The target was a START-like domain-containing protein from Prevotellaceae: MSKQQVLIERELQSNSKDRIWSIISDTDKLSRWIADEIQEEGKKLHFIWGDLQSSHDSRMATIAKKVKYHYIRLKWTDEEDPNAFLELRMEKSSISDNYVLFITDFAEPDDIDTMEDLWADNLDRLHQFSGL

The starting binder was a nanobody (VHH) of 124 residues: QVQLVESVGGLVQPGDSLRLSCAASGPAFSNRNMAWFRQVPGKEREFVSHINTDGFTFYADSVEGRFTISRDSAKRTVYLQMNTLAPEDTAAYYCAAKLPMRLGVNAASKYESWGQGTLVTVSS

Predicted starting complex, target first:
Amino acid sequence: MSKQQVLIERELQSNSKDRIWSIISDTDKLSRWIADEIQEEGKKLHFIWGDLQSSHDSRMATIAKKVKYHYIRLKWTDEEDPNAFLELRMEKSSISDNYVLFITDFAEPDDIDTMEDLWADNLDRLHQFSGL
Amino acid sequence: QVQLVESVGGLVQPGDSLRLSCAASGPAFSNRNMAWFRQVPGKEREFVSHINTDGFTFYADSVEGRFTISRDSAKRTVYLQMNTLAPEDTAAYYCAAKLPMRLGVNAASKYESWGQGTLVTVSS
């Protein structure tokens, strides 16, 4: 059974493309809201939730594509569905002039609610650290 | 949710080895962090070991050096090799699975899917 696309969007309270780009592409910034630590080596990103030196959650991704001021797309190395990816995309709203963050993720049907809760928690952390 | 079925446990003598397996069916085994917990009647489930999708493993102090966790994505199976068993290892052993998420790989409450458990008895 193929995974289903899950799209999450959040209008961010900023029209600064540099600021928005940094929160979705800079591993130091990403580690403030998507993970607790992110280690980058080449195109590989090692996501860590918790303390690296004790029991922790972790997951490895490869940067599939990175288009400055538009999106970053990751592919989890543990992913078996060739159509599945994680993408963080920024687009400027023509109405408000603020940026909108589009998050595209993939989940089995039974996991969709859990994934939406995860991203809601991540976006709460984004707001807490950045005001966005 | 992934459905988990542990292998049959057993009755063994101190010093013996036993290998448990946990077969997964349903969605997405390969992107789940997997764990073994155990429970003695009247006590809370105790963390034993976990293995993440990236290969990271961690063990409770009481089993480190004696137990080894591993996984085989092709067979959709996680294993617990238990060596040098002692009477203190007597418990029902449970396989569990969670999506990689924030903290709690040691906390039973963070696991979404559980096997029914299998009894391991080490004679005294």

The site spanned target strands around Trp49 and Ser54 to Arg59, the loop residue Asp78, and a helical stretch from Asp110 to Arg125. The binder's CDR2 lay against the strands, CDR1 reached Asp78 and Asp111, and CDR3 bridged strands and helix.

All structures and statements about binding here came from computation, with no experimental measurement behind them. Residues are numbered sequentially along each chain, not by an antibody scheme, and every substitution was in the binder.

## Round 1: N52G and L103F

In CDR2, Asn52 hydrogen-bonded to target Ser58 and the His56 backbone; in CDR3, Leu103 rested on target Gly50. The variant scored far below the starting design. Phe103 reached target Trp49, but Gly52 made no lasting contact and binder His50 lost its bond to target Ser55. The lost hydrogen bonds probably outweighed the ring's contribution.

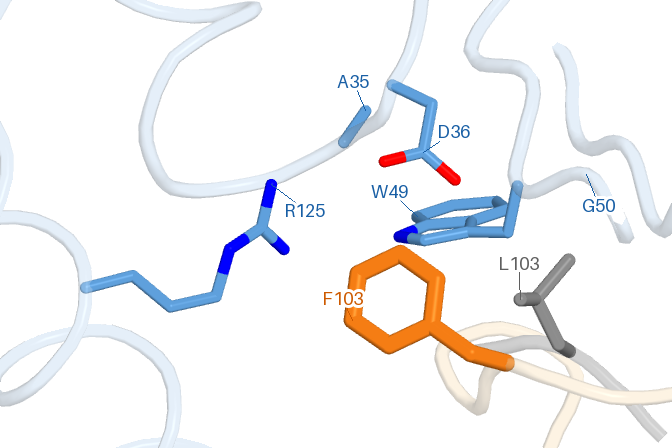
L103F, with the old side chain gray, the new one orange, and target residues including Trp49 and Gly50 blue. Throughout, dashed lines are the polar contacts of just the one model drawn; some don't hold up in repeat predictions, and the text doesn't count them.

## Round 2: A28S and P100R

Ala28 in CDR1 grazed target Lys3 and Glu108, while Pro100 in CDR3 lay against target Arg59. The modelled interface improved, and this became the working design. The pose shifted, and Ser28 hydrogen-bonded to target Asp111. Arg100 formed a salt bridge with target Asp78 and bonded to the Ser58 backbone. Together these links apparently offset the like charge of nearby target Arg59.

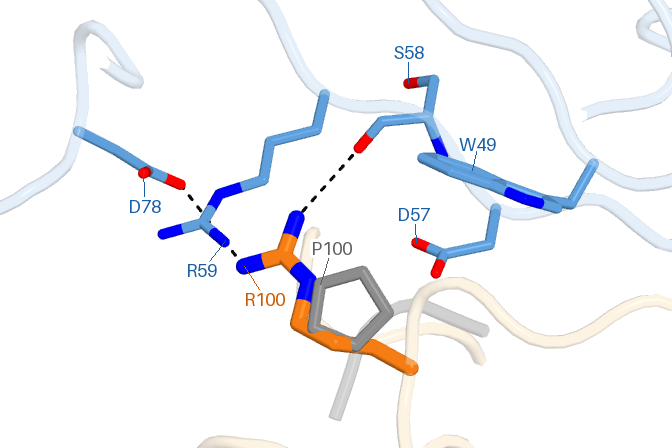
P100R beside target Ser58, Arg59 and Asp78.

## Round 3: F58L and R100K

Binder Phe58 covered target Ser54 and Ser55, and Arg100 paired with target Asp78. The variant was predicted to bind much more weakly. Both replacements only skimmed the target. Lysine kept the charge but not the salt bridge, suggesting that arginine's reach and forked head mattered, although the lost ring could also have been responsible.

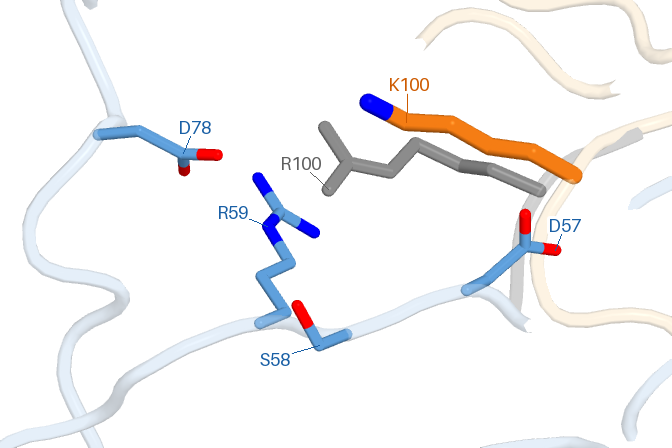
R100K with target Asp57, Arg59 and Asp78.

## Round 4: R32Y and M101F

Arg32 in CDR1 formed a salt bridge with target Asp111; Met101 in CDR3 nestled among target Trp49, Arg59 and Trp76. The modelled interface deteriorated sharply. Tyr32 lost the bridge, and Phe101 kept its backbone bonds but left Trp76. Binder Arg100 also lost its salt bridge, perhaps displaced by the rigid ring next door.

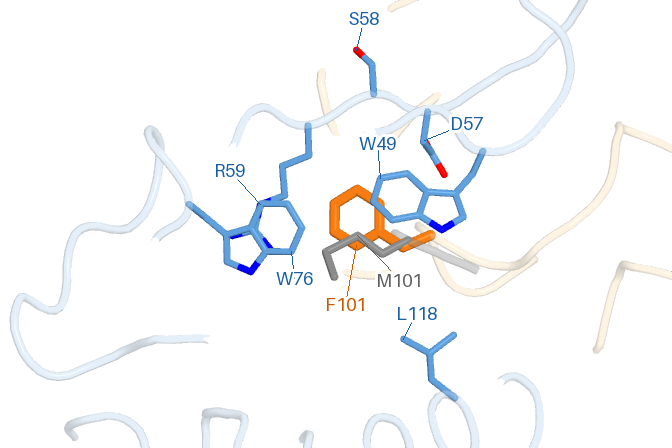
M101F among target Trp49, Arg59 and Trp76.

## Round 5: P27K and L99G

Binder Pro27 and Leu99 sat on the target helix, at Asp110 and Thr114 respectively. The pair of substitutions scored far below the working design. Lys27 hardly engaged Asp110 despite its opposite charge, Gly99 held no contact, and binder Ser28 lost its hydrogen bond. Both loops may have lost rigidity as well as packing.

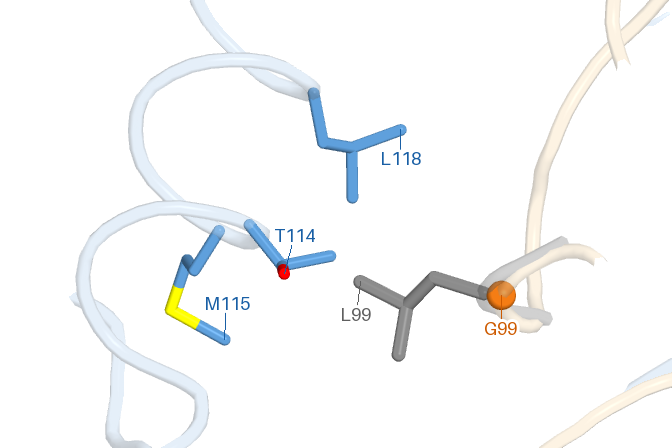
L99G facing target Thr114, Met115 and Leu118.

## Round 6: N33Y and F58G

Binder Asn33 touched target Asp57, and Phe58 lay over target Ser54 and Ser55. The result was expected to be a weaker binder. Tyr33 still met Asp57, whereas Gly58 had no stable partner, making the missing ring the likelier cause.

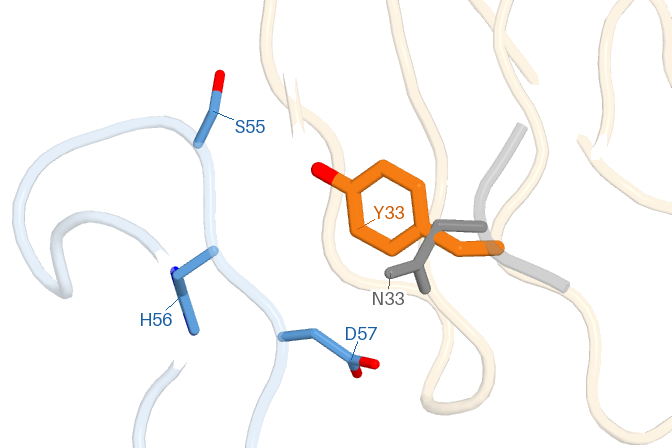
N33Y near target Ser55, His56 and Asp57.

## Round 7: F56Y and L103V

Binder Phe56 leaned on target His56, while Leu103 now contacted target Ala35, Trp49 and Arg125. The variant scored about level with the working design and was not kept. Tyr56 added a hydrogen bond to the target Leu52 backbone, and the shorter Val103 touched target Asp36 and Arg125 but missed Trp49. Gains and losses may have cancelled.

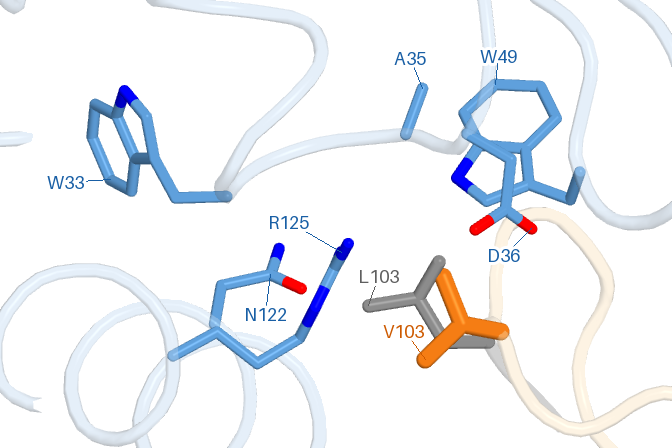
L103V with target Asp36, Trp49 and Arg125.

## Round 8: N31I and H50E

Asn31 in CDR1 brushed target Asp111, and His50 in CDR2 rested on target Ser55. The variant scored far below the working design. It could not be placed reliably on the target, so no contacts explained the result. A new negative charge near target Asp57 was one possible cause.

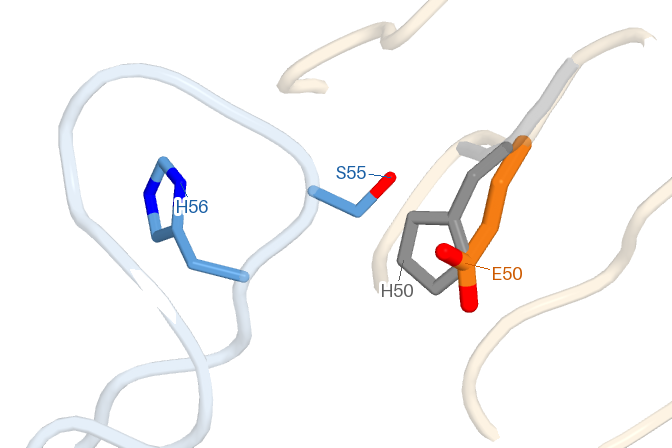
H50E laid onto the earlier design's pose, beside target Ser55 and His56.

## Round 9: N52G and L103F

The first round's pair returned in the shifted pose. Binder Asn52 now bonded only to the target His56 backbone, and Leu103 touched target Ala35, Trp49 and Arg125. The variant was predicted to bind more tightly and became the working design.

Phe103 spread across target Trp33, Ile34, Ala35, Asp36, Trp49 and Arg125. Beside Gly52, binder Thr53 gained hydrogen bonds to target Asp57, though some bonds elsewhere disappeared. The reversal suggested that the new pose offered the ring a broader seat and made Asn52 cheaper to lose.

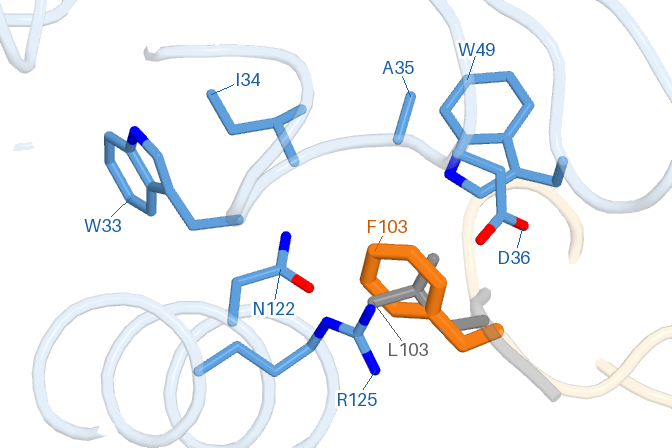
L103F against target Trp33 to Asp36, Trp49 and Arg125.

## Round 10: S28A and F103Y

Binder Ser28 by now only grazed target Glu108 and Asp111, while Phe103 covered the patch around target Ala35. The modelled interface deteriorated. Ala28 remained peripheral. Tyr103 hydrogen-bonded to target Arg125 and the Trp33 and Ala35 backbones, but gave up packing against Trp33 and Ile34. The new bonds perhaps failed to repay the cost of stripping water from its hydroxyl.

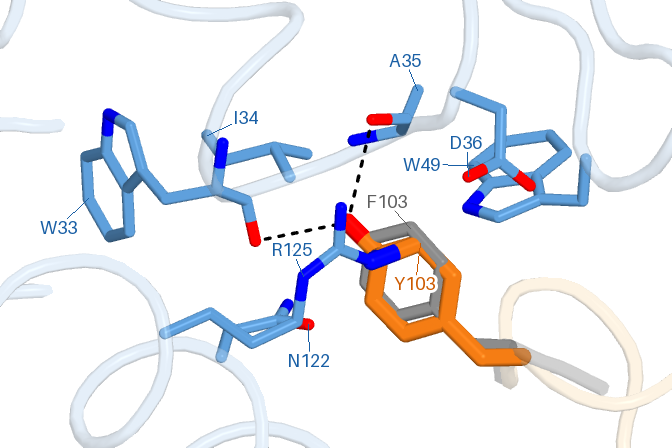
F103Y with target Trp33, Ile34, Ala35 and Arg125.

## Round 11: F56S and E112L

Binder Phe56 lay on target His56, and Glu112 in CDR3 scarcely reached target Thr114. Predicted binding was essentially unchanged, and the working design stayed. Ser56 still touched His56 and bonded to its backbone, while Leu112 found no steady partner. Neither the ring nor the charge seemed essential.

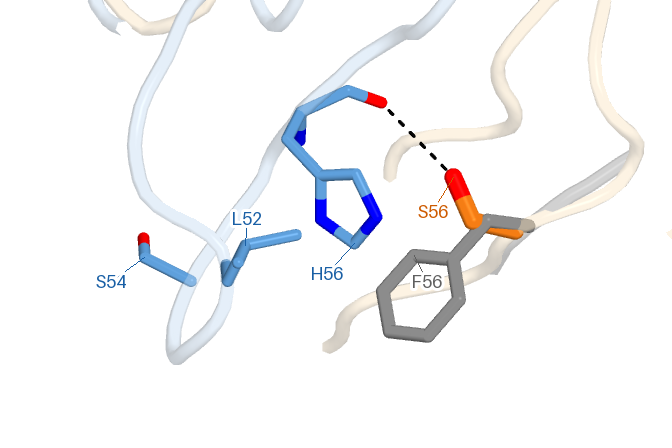
F56S near target Leu52, Ser54 and His56.

## Round 12: H50F and L99F

Binder His50 had only glancing contact with target Ser55 and His56, and Leu99 touched target Thr114. The variant scored above the working design and replaced it. Phe50 settled onto Ser55 and His56, while Phe99 extended across target Asp111, Thr114, Met115 and Leu118. Binder Ser28 and Asn31 gained hydrogen bonds to Asp111. The rings probably filled loosely packed spaces, though their contributions were not separated.

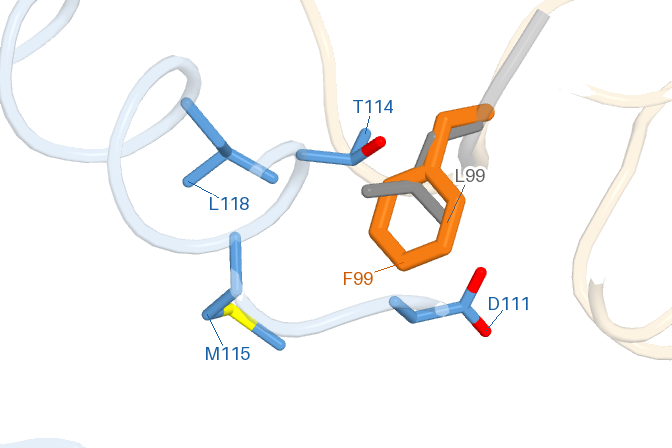
L99F along target Asp111, Thr114, Met115 and Leu118.

## Round 13: F50S and R102K

Binder Phe50 covered target Ser55 and His56; Arg102 lay on target Leu118 and formed a salt bridge with Asp121. Weaker binding was predicted. Ser50 traded packing for a hydrogen bond to Ser55, and Lys102 kept Leu118 but lost the bridge. Either loss could have mattered, and lysine had again failed to reproduce an arginine's pairing.

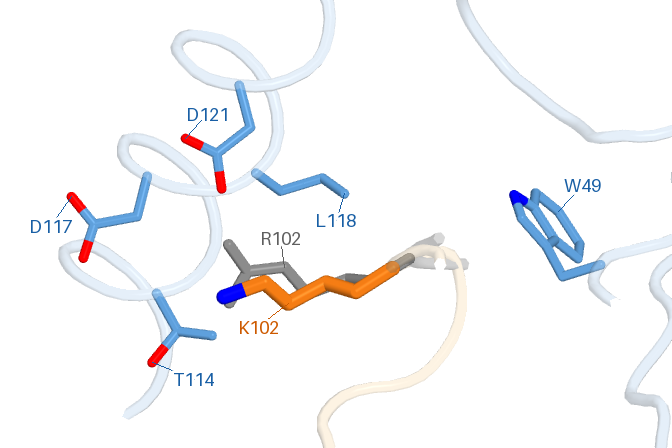
R102K beside target Leu118 and Asp121.

## Round 14: F99L and F103L

These CDR3 rings covered the target helix around Met115 and the patch around target Ala35. Restoring both leucines gave a design expected to be a weaker binder. Leu99 retained only target Thr114, and Leu103 touched target Trp49 but lost Trp33, Ile34 and Asp36. Hydrophobicity alone seemed insufficient without the breadth of the rings.

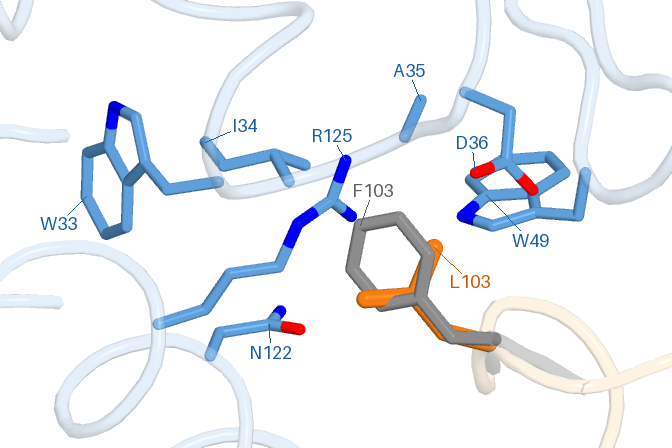
F103L with target Trp33 to Asp36, Trp49 and Arg125.

## Round 15: F56W and R100W

Binder Phe56 contacted target His56, while Arg100 ran alongside target Arg59 to pair with Asp78. The variant scored far below the working design. No dependable pose emerged, leaving the cause uncertain, but tryptophan could not have supplied the salt bridge and may have been too bulky.

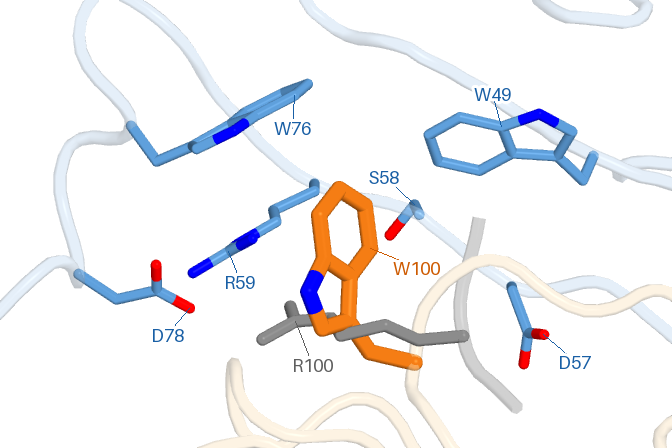
R100W with target Arg59, Trp76 and Asp78.

## Round 16: F50Y and F99H

Binder Phe50 sat on target Ser55 and His56, and Phe99 spanned the target helix from Asp111 to Leu118. The modelled interface deteriorated. Tyr50 kept its packing and added a bond to the His56 backbone. His99 lost contact with Asp111, and binder Ser28 and Asn31 lost their bonds to it. The smaller, more polar ring probably suited the Met115 and Leu118 surface less well.

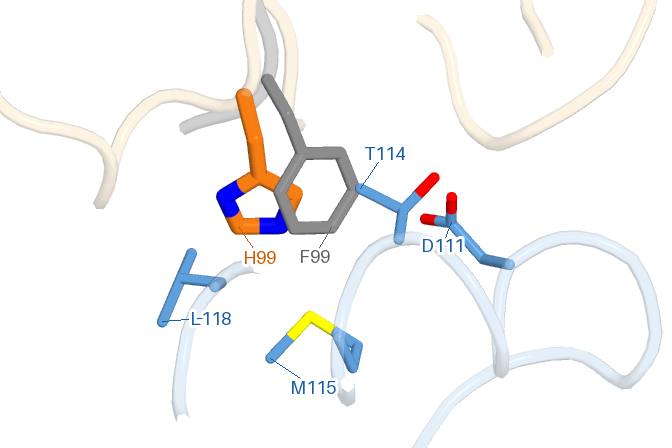
F99H facing target Asp111, Thr114, Met115 and Leu118.

## Round 17: D54L and F58L

In CDR2, Asp54 hydrogen-bonded to target Ser58, and Phe58 covered target Gln53 to Ser55. The variant was predicted to bind far more weakly. Both leucines made only marginal contact, and binder Phe50 and Val105 lost some packing. Removing the bond and the ring together probably loosened the hold on this strand.

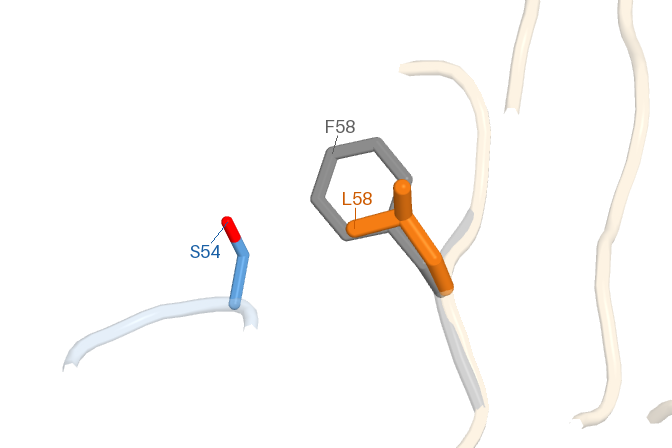
F58L near target Ser54, with the old binder laid onto the new pose.

## The resulting design

The best design came from round 12, carried A28S, H50F, N52G, L99F, P100R and L103F, and scored far above the start with a confidently modelled interface: QVQLVESVGGLVQPGDSLRLSCAASGPSFSNRNMAWFRQVPGKEREFVSFIGTDGFTFYADSVEGRFTISRDSAKRTVYLQMNTLAPEDTAAYYCAAKFRMRFGVNAASKYESWGQGTLVTVSS

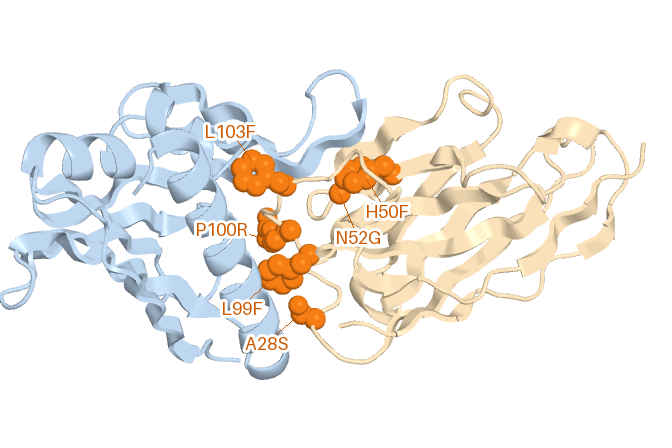
The final complex, with the target pale blue, the binder pale orange and side chains that differ from the start as orange spheres.

The predictions favored broad, nonpolar rings: binder Phe99 on the target helix, Phe103 around target Ala35, and Phe50 and Phe58 along the strand around target Ser55. Flexible Met101 fitted between target Trp49 and Trp76. They also favored binder arginines at 32, 100 and 102, facing target Asp111, Asp78 and Asp121 respectively, supported by hydrogen bonds from binder Ser28, Asn31 and Asp54. Binder position 56 tolerated serine or tyrosine, while Gly52 with Phe103 helped only after the pose had shifted.

Because substitutions came in pairs, these individual preferences remained inferences. The predictions argued against shrinking those four rings, making the rings at 99 or 103 more polar, and replacing the salt-bridging arginines, even with lysine.